The target is a bacterial DUF2130 domain-containing protein.

Target sequence: MKELEQAKQEKQASVELAEAKLANELLKTASEKDSAIQDLKAKLEAIETTQKLEISGAVNTVEKERDKLKSSLERADLEKQLGEKALKDKYETQIKDREEQIERLRDLKAKLSTKMVGETLEQHCETEFNRIRATAFPLAYFEKDNDARAGSKGDYIFRDSDSAGTEIVSIMFKMKNENDGTATQA

Starting minibinder: GPHDRFEYRHIRIEIGLGGVTLPADIRIRFNLDPAKADRNRAIERRAYRAVDILAQIIRDFLAQFA

The predicted pose of the binder on its target:
């Protein structure tokens, strides 16, 4: 009875020791796997964080360059538009000034070509020349040229004489008019 | 007669008017004596002085319209 129970206790203790060893090895393996899992999770989080920072930095850099270029382009376009407007305004002003000058000159030319302006000019010249004549050309006279010479008609004629009454010079003065050329065609 | 000796000159001048010049033809007939060079020169100077005066009178009148 005593020997059989002692053999049973020894066998049971050996089984319990073997089971305890196996349980400890399983716990050790499970702990090592849990630690490896935590290490891998930490590495994944670090990689994800690093990748997000790298992407955010790269995107930020590209956006800053894009915004800088966009601003430069807008400035260049505005400067171009302002320059074009300024140049256009300058040329339009010069054209208007030239057109006004041309119109004033055309109006003056038309007035000079009219018979009424011609008569006023003739009377003015006669008046002013006679005022000066008394001191500078006492024997001279100035008159409208009424001589109907062939194809040659002056506007005014000045005649000066010596003390003996002999004509020393005559000066026919004709102010050219572009219409005089058309009169010879008729 | 003694007046048949004539010498002719044709002068073109421009009478300025506000940036536009109007051409004027001036035809001068001189009654000169070839034997009297000093007299002839005096007549020529006198004629050109008359031309200058007439041109200035015309310019002054036309300036009223510029």
């Amino acid at each position: 009875m005593k020997e059989l129970e002692q053999a049973k206790q020894e066998k049971q203790a050996s089984v319990e020791l073997a089971e305890a060893k196996l349980a400890n090895e399983l716990l050790k393996t499970a702990s090592e796997k849990d630690s490896a899992i935590q290490d891998l999770k930490a590495k994944l989080e670090a990689i994800e964080t690093t990748q997000k920072l790298e992407i955010s930095g790269a995107v930020n850099t590209v956006e800053k360059e894009r915004d800088k270029l966009k601003s430069s382009l807008e400035r260049a376009d505005l400067e171009k538009q302002l320059g074009e407007k300024a140049l256009k305004d300058k040329y339009e002003t010069q054209i208007k000034d030239r057109e006004e000058q041309i119109e004033r000159l055309r109006d003056l030319k038309a007035k000079l070509s009219t018979k009424m302006v011609g008569e006023t000019l003739e009377q003015h010249c006669e008046t002013e020349f006679n005022r000066i004549r008394a001191t500078a050309f006492p024997l001279a006279y100035f008159e409208k040229d009424n001589d109907a010479r062939a194809g040659s008609k002056g506007d005014y004629i000045f005649r000066d004489s010596d003390s003996a009454g002999t004509e020393i010079v005559s000066i026919m003065f004709k102010m050219k008019n572009e219409n005089d050329g058309t009169a010879t065609q008729a | 007669g003694p007046h048949d000796r004539f010498e002719y000159r044709h002068i073109r001048i421009e009478i300025g008017l506000g940036g536009v010049t109007l051409p004027a033809d001036i035809r001068i007939r001189f009654n000169l004596d070839p034997a009297k060079a000093d007299r002839n020169r005096a007549i020529e100077r006198r004629a050109y002085r008359a031309v200058d005066i007439l041109a200035q009178i015309i310019r002054d009148f036309l300036a009223q319209f510029a």

All structures and effects here come from computed models of the complex, compared with one another, and none is measured.

The first mutant combines R27F, R29N and F65V. On the binder's second strand, R27 pairs with target M172, while R29 pairs with S170 and forms a salt bridge to E167; helix residue F65 touches target L108 and K111. The substitutions are predicted to be neutral for affinity. The salt bridge and K111 contact go, but both backbone hydrogen bonds survive, suggesting that strand pairing matters more here than side-chain identity.

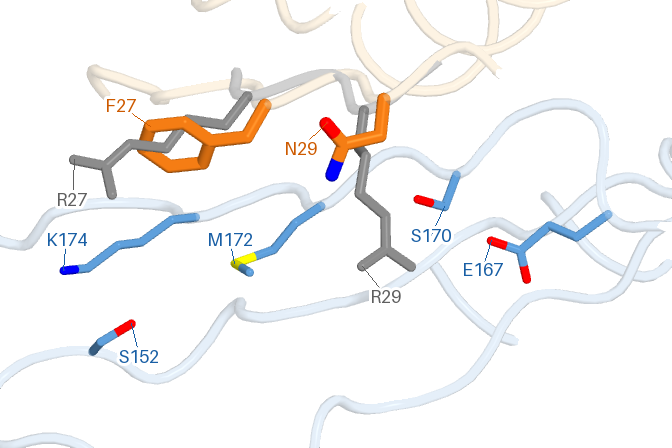
R27F and R29N near target E167, S170 and M172, with old side chains gray, new ones orange and target residues blue. Each close-up shows one of several predicted models, with close polar atoms joined by dashes; a bond that most other predictions lack is treated as absent in the text.

The next mutant carries I28V, F61I and F65M. Binder I28 rests on target I171, F61 lies against target T120, L121 and H124, and F65 reaches L108 and K111. This combination is predicted to lower affinity sharply. The model finds no reliable placement for the binder, so contacts cannot explain the loss.

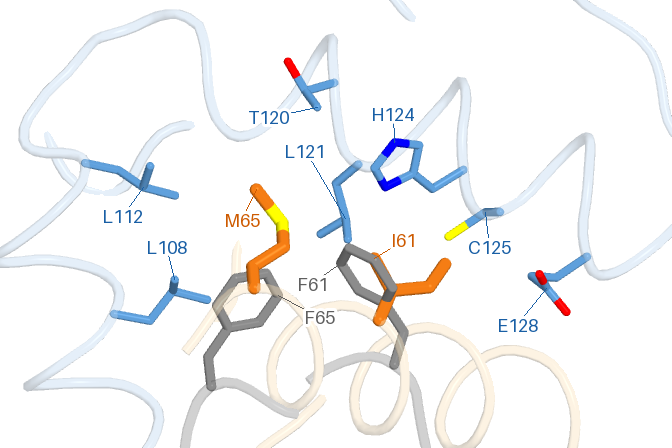
F61I and F65M with target L108, T120, L121 and H124.

I57V, I58V and L62Q alter the binder's helix, where I57 touches target C125, E128 and F129, I58 touches C125, F173 and M175, and L62 meets L112. In the model, the change hurts. V57 loses F129, V58 touches only L121, and Q62 finds no stable partner. Shorter or more polar side chains probably underfill this hydrophobic surface.

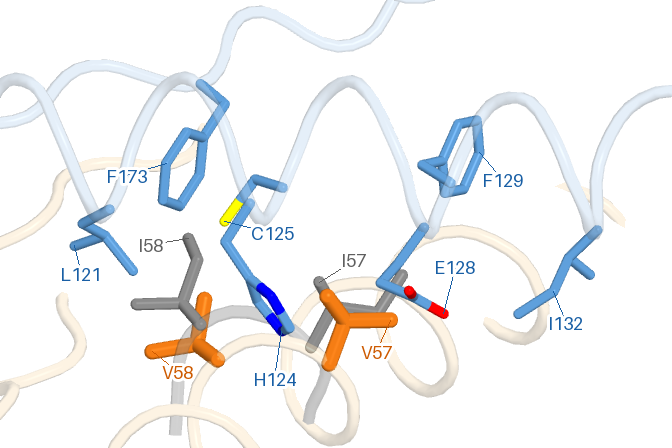
I57V and I58V among target L121, C125, F129 and F173.

D25E and L54M come next. Binder D25 pairs with target K174 and forms a salt bridge to K176, while L54, on the helix, touches target F142. In silico, this looks like a wash. E25 preserves both interactions, and flexible M54 also reaches target F129 and F173, without evident benefit.

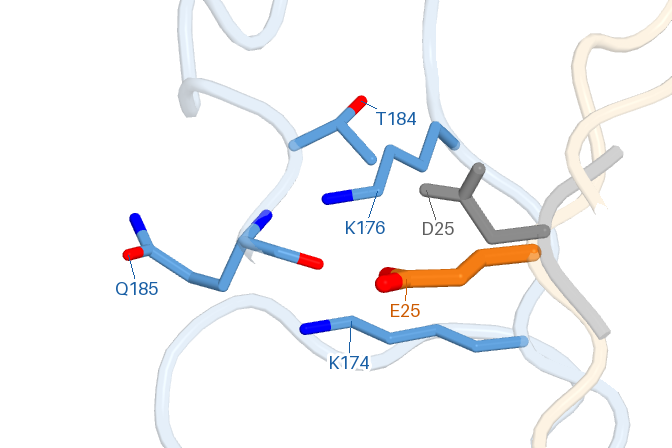
D25E beside target K174 and K176.

I53M and F61L replace helix residues that touch target I132 and F137, and target T120, L121 and H124, respectively. The pair is expected to weaken the complex. M53 keeps its partners, whereas L61 trades T120 and L121 for L112, making loss of the aromatic ring the likelier cause.

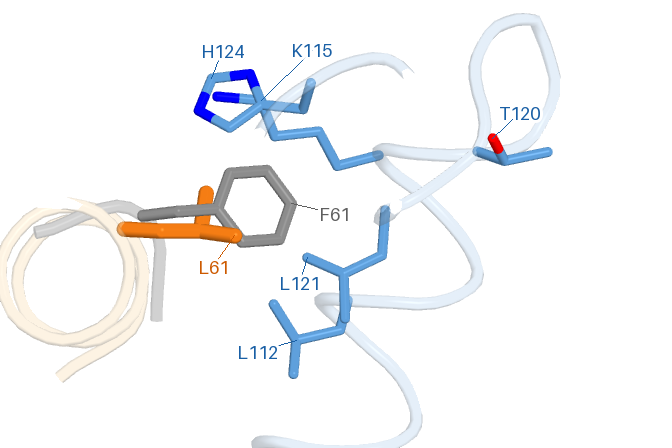
F61L near target L112, T120, L121 and H124.

Another mutant pairs I28V, at the strand's contact with target I171, with F61R, at the ring lying on target T120, L121 and H124. The predicted effect on binding is negative. V28 still touches I171, and R61 hydrogen-bonds to T120 while staying against L121 and H124. That polar bond may be poor compensation for a flat, nonpolar ring.

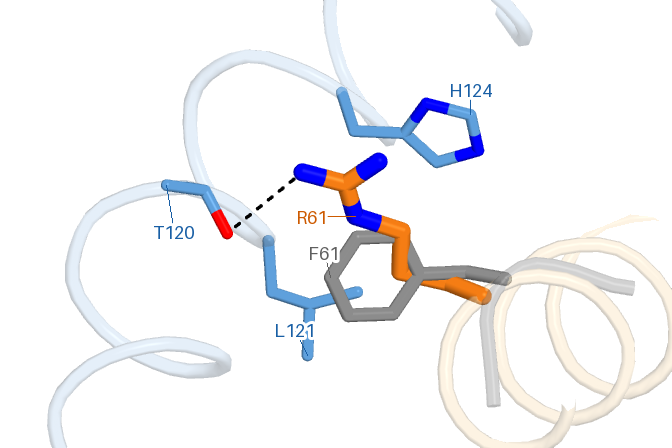
F61R with target T120, L121 and H124.

I28L, R46N and F61Q revisit those sites and add helix residue R46, which touches target F137 and forms a salt bridge to D160. The substitutions reduce predicted affinity. L28 retains target I171 and Q61 hydrogen-bonds to H124, but N46 only grazes F137 and loses the salt bridge. The missing charge, the missing ring, or both could be responsible.

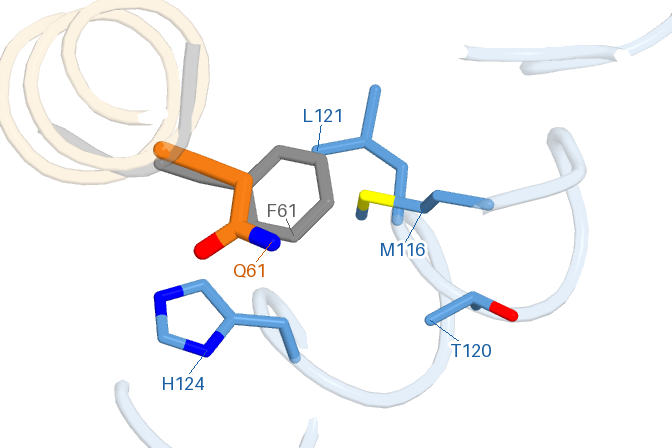
F61Q near target T120, L121 and H124.

I26L and R27L change neighbors on the binder's strand, where I26 touches target F173 and R27 both pairs with and leans on target M172. The model classes this mutant as affinity-preserving. L26 reaches I171 as well as F173, and L27 keeps just the backbone bond, which again appears sufficient.

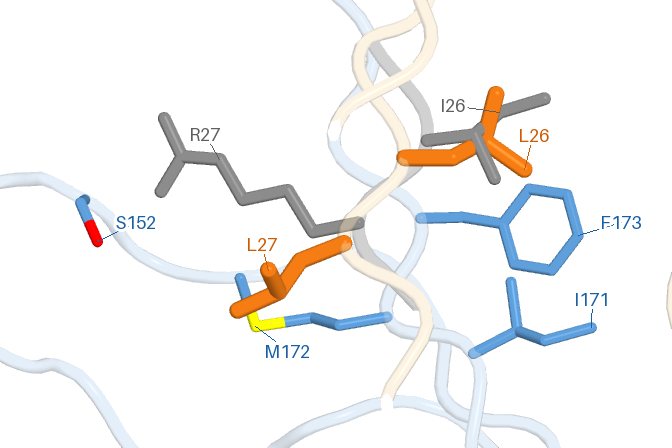
I26L and R27L beside target I171, M172 and F173.

L17V, R27Q and R49K involve a binder loop residue with no stable contact, the strand partner of target M172, and a helix residue that grazes target F137. Computationally, the change seems to do nothing. V17 and K49 make no lasting contact, and Q27 retains the backbone bond, which needs no particular side chain.

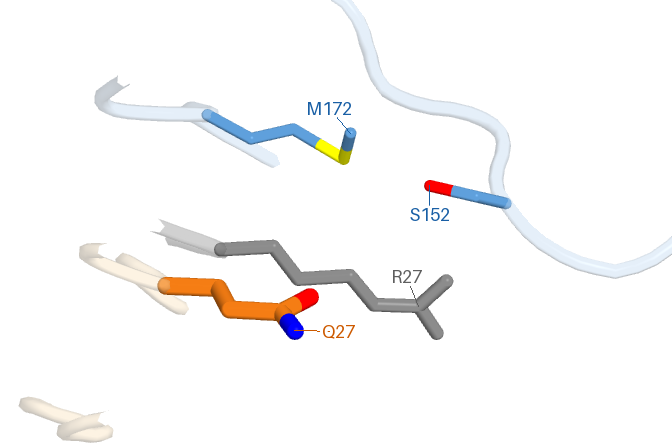
R27Q near target S152 and M172.

D25E returns with F61D and L62V. Binder D25 engages target K174 and K176, F61 covers target T120, L121 and H124, and L62 touches L112. In silico, this looks like a downgrade. E25 keeps its salt bridge, but D61 touches only H124, and V62 moves to L105. Since D25E was tolerated earlier, suspicion falls on the helix, especially the short, charged aspartate beside a nonpolar patch.

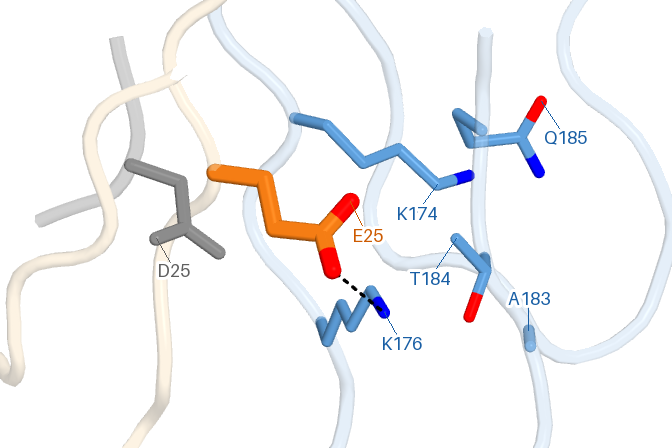
D25E with target K174 and K176.

I28M and F61Y again alter the binder's contacts with target I171 and with target T120, L121 and H124. The pair is expected to strengthen the complex and becomes the working design. M28 stays on I171, while Y61 keeps the ring's partners and adds hydrogen bonds to the backbone of target E119 and L121. The pose shifts, bringing binder V51 onto target F173, I53 onto F129 and L54 onto C125. Tyrosine plausibly adds polar anchoring without sacrificing the ring, though its effect is not separated from that of M28.

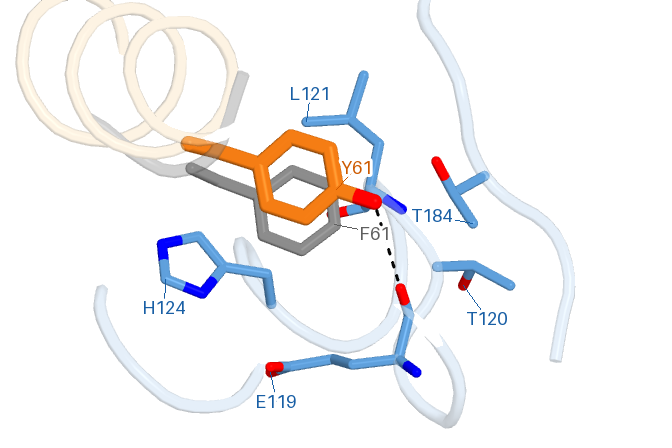
F61Y near target E119, T120, L121 and H124, with the old binder laid onto the new pose.

On this background come E14K, I53L and L54N. Binder E14, on the first strand, has no stable contact; I53 touches target F129, I132 and F137; and L54 now sits among target C125, F129, F142 and F173. The predicted effect on binding is negative. K14 remains unengaged, L53 loses F129, and N54 hydrogen-bonds to Y156 but keeps only F173 of the old partners. A polar amide probably suits this aromatic pocket poorly.

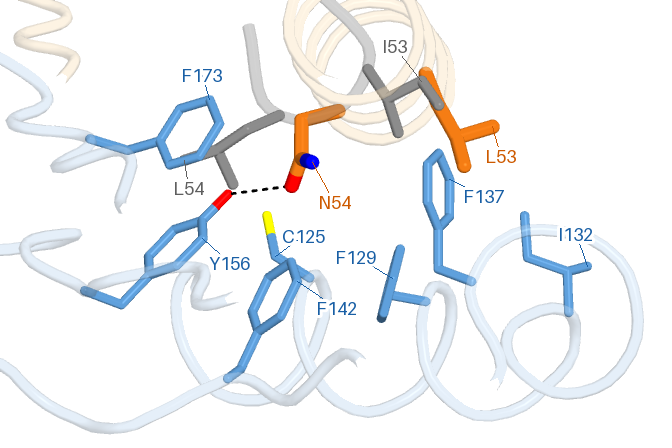
I53L and L54N among target F129, I132, F142, Y156 and F173.

The next mutant carries G18F, F30L and R46L. Binder loop residue G18 grazes target D97, strand residue F30 rests on target V169, and R46 engages target F137 and D160. The substitutions reduce predicted affinity. F18 finds no stable partner and L30 keeps V169. L46 touches F137 and D160 but cannot form the salt bridge, and the one between binder R39 and target D162 also disappears. Lost charge pairing is a likely contributor.

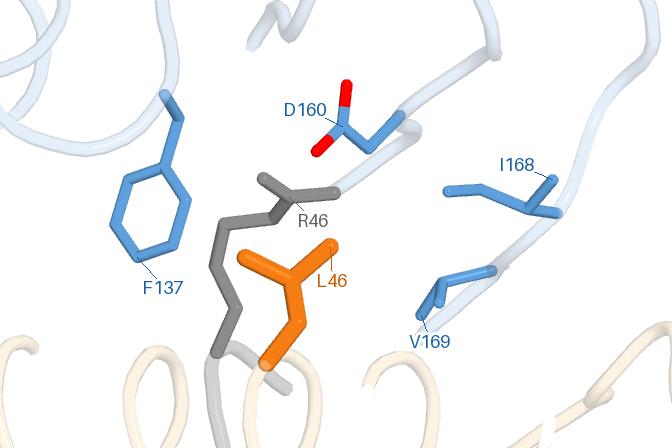
R46L beside target F137 and D160.

P23T, D33N and L54F follow. Binder P23 pairs with target K176 on the strand, D33 sits in a loop without stable contact, and L54 occupies the target's aromatic pocket. The mutant is predicted to enhance affinity and becomes the working design. F54 keeps target C125, F129, F142 and F173 and adds Y156 and M175, apparently filling the pocket better, while N33 remains unengaged. The pose shifts and the strand slides by two residues: binder T21 now pairs with target K176, and T23 with K174. Replacing proline frees a backbone NH, which may assist this pairing, but the contributions cannot be separated.

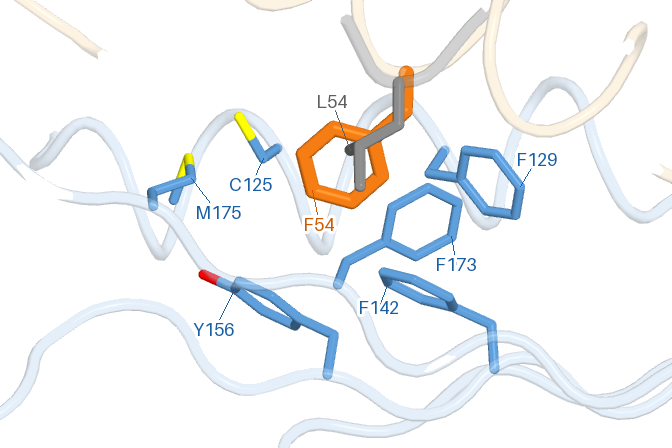
L54F among target C125, F129, F142, Y156, F173 and M175.

I11V and L17I alter binder residues in the first strand and the following loop, neither in stable contact with the target. In the model, the change seems to do nothing. V11 stays unengaged and I17 reaches target L105, a contact that appears too peripheral to matter.

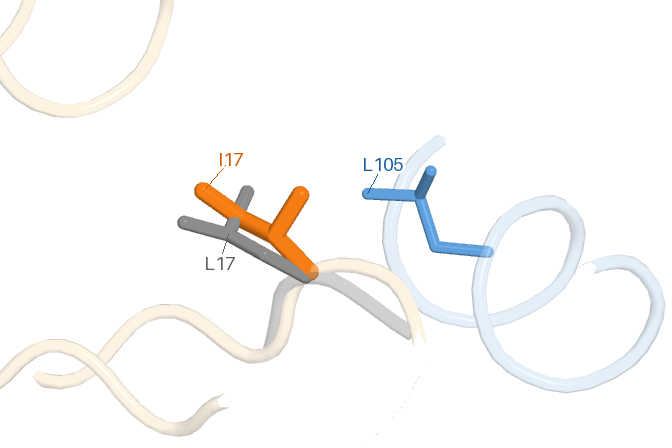
L17I near target L105, with the old binder laid onto the new pose.

R46I, F54L and I57T all lie on the binder's helix. R46 engages target F137 and D160, F54 fills the aromatic pocket, and I57 touches target C125, E128, F129 and I132. In silico, this looks like a large downgrade. I46 touches F137 and F158 but has no salt bridge, L54 retains only F173, and T57 loses F129 and I132. The pose shifts and the strand slips back to its earlier pairing despite keeping T23, hinting that helix packing helps set the register.

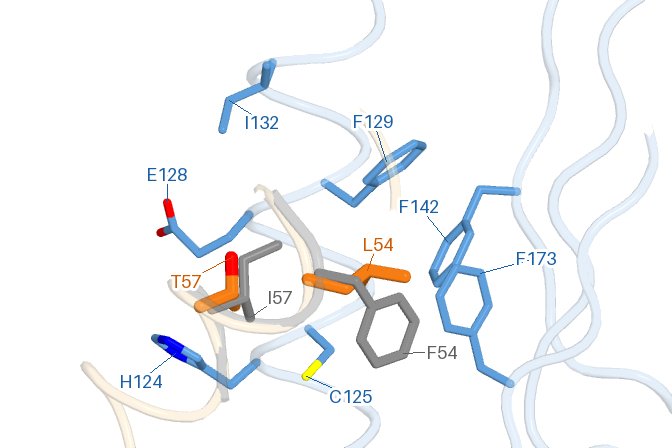
F54L and I57T near target C125, E128, F129, F142 and F173.

The best design carries P23T, I28M, D33N, L54F and F61Y. It is predicted to bind far better than the start, with a confidently modelled interface.

Final sequence: GPHDRFEYRHIRIEIGLGGVTLTADIRMRFNLNPAKADRNRAIERRAYRAVDIFAQIIRDYLAQFA

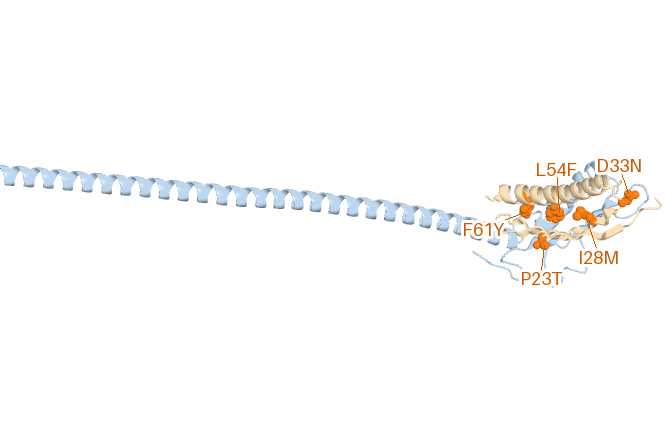
The final complex, with the target pale blue, the binder pale orange and side chains that differ from the start as orange spheres.

Against this target, the predictions favor a strand paired along target I168 to K176, backed by a helix with a hydrophobic face. Binder positions 21, 23, 25, 27 and 29 supply the backbone bonds. Side chains at 25, 27 and 29 tolerated change, though only the earlier register was tested.

On the helix, the models favor phenylalanine at binder position 54, in the pocket around target F129, F142 and F173, flanked by isoleucines at 53, 57 and 58. Position 61 appears to need an aromatic ring against target T120, L121 and H124, preferably tyrosine, which also reaches the E119 backbone. Arginines at binder 39 and 46 complement target D162 and D160.

The predictions argue against smaller or polar residues in the helix's hydrophobic face, nonaromatic residues at 61, and loss of the charge at 46. Each of these preferences comes from combined substitutions, so the recurring patterns deserve more weight than any single mutant.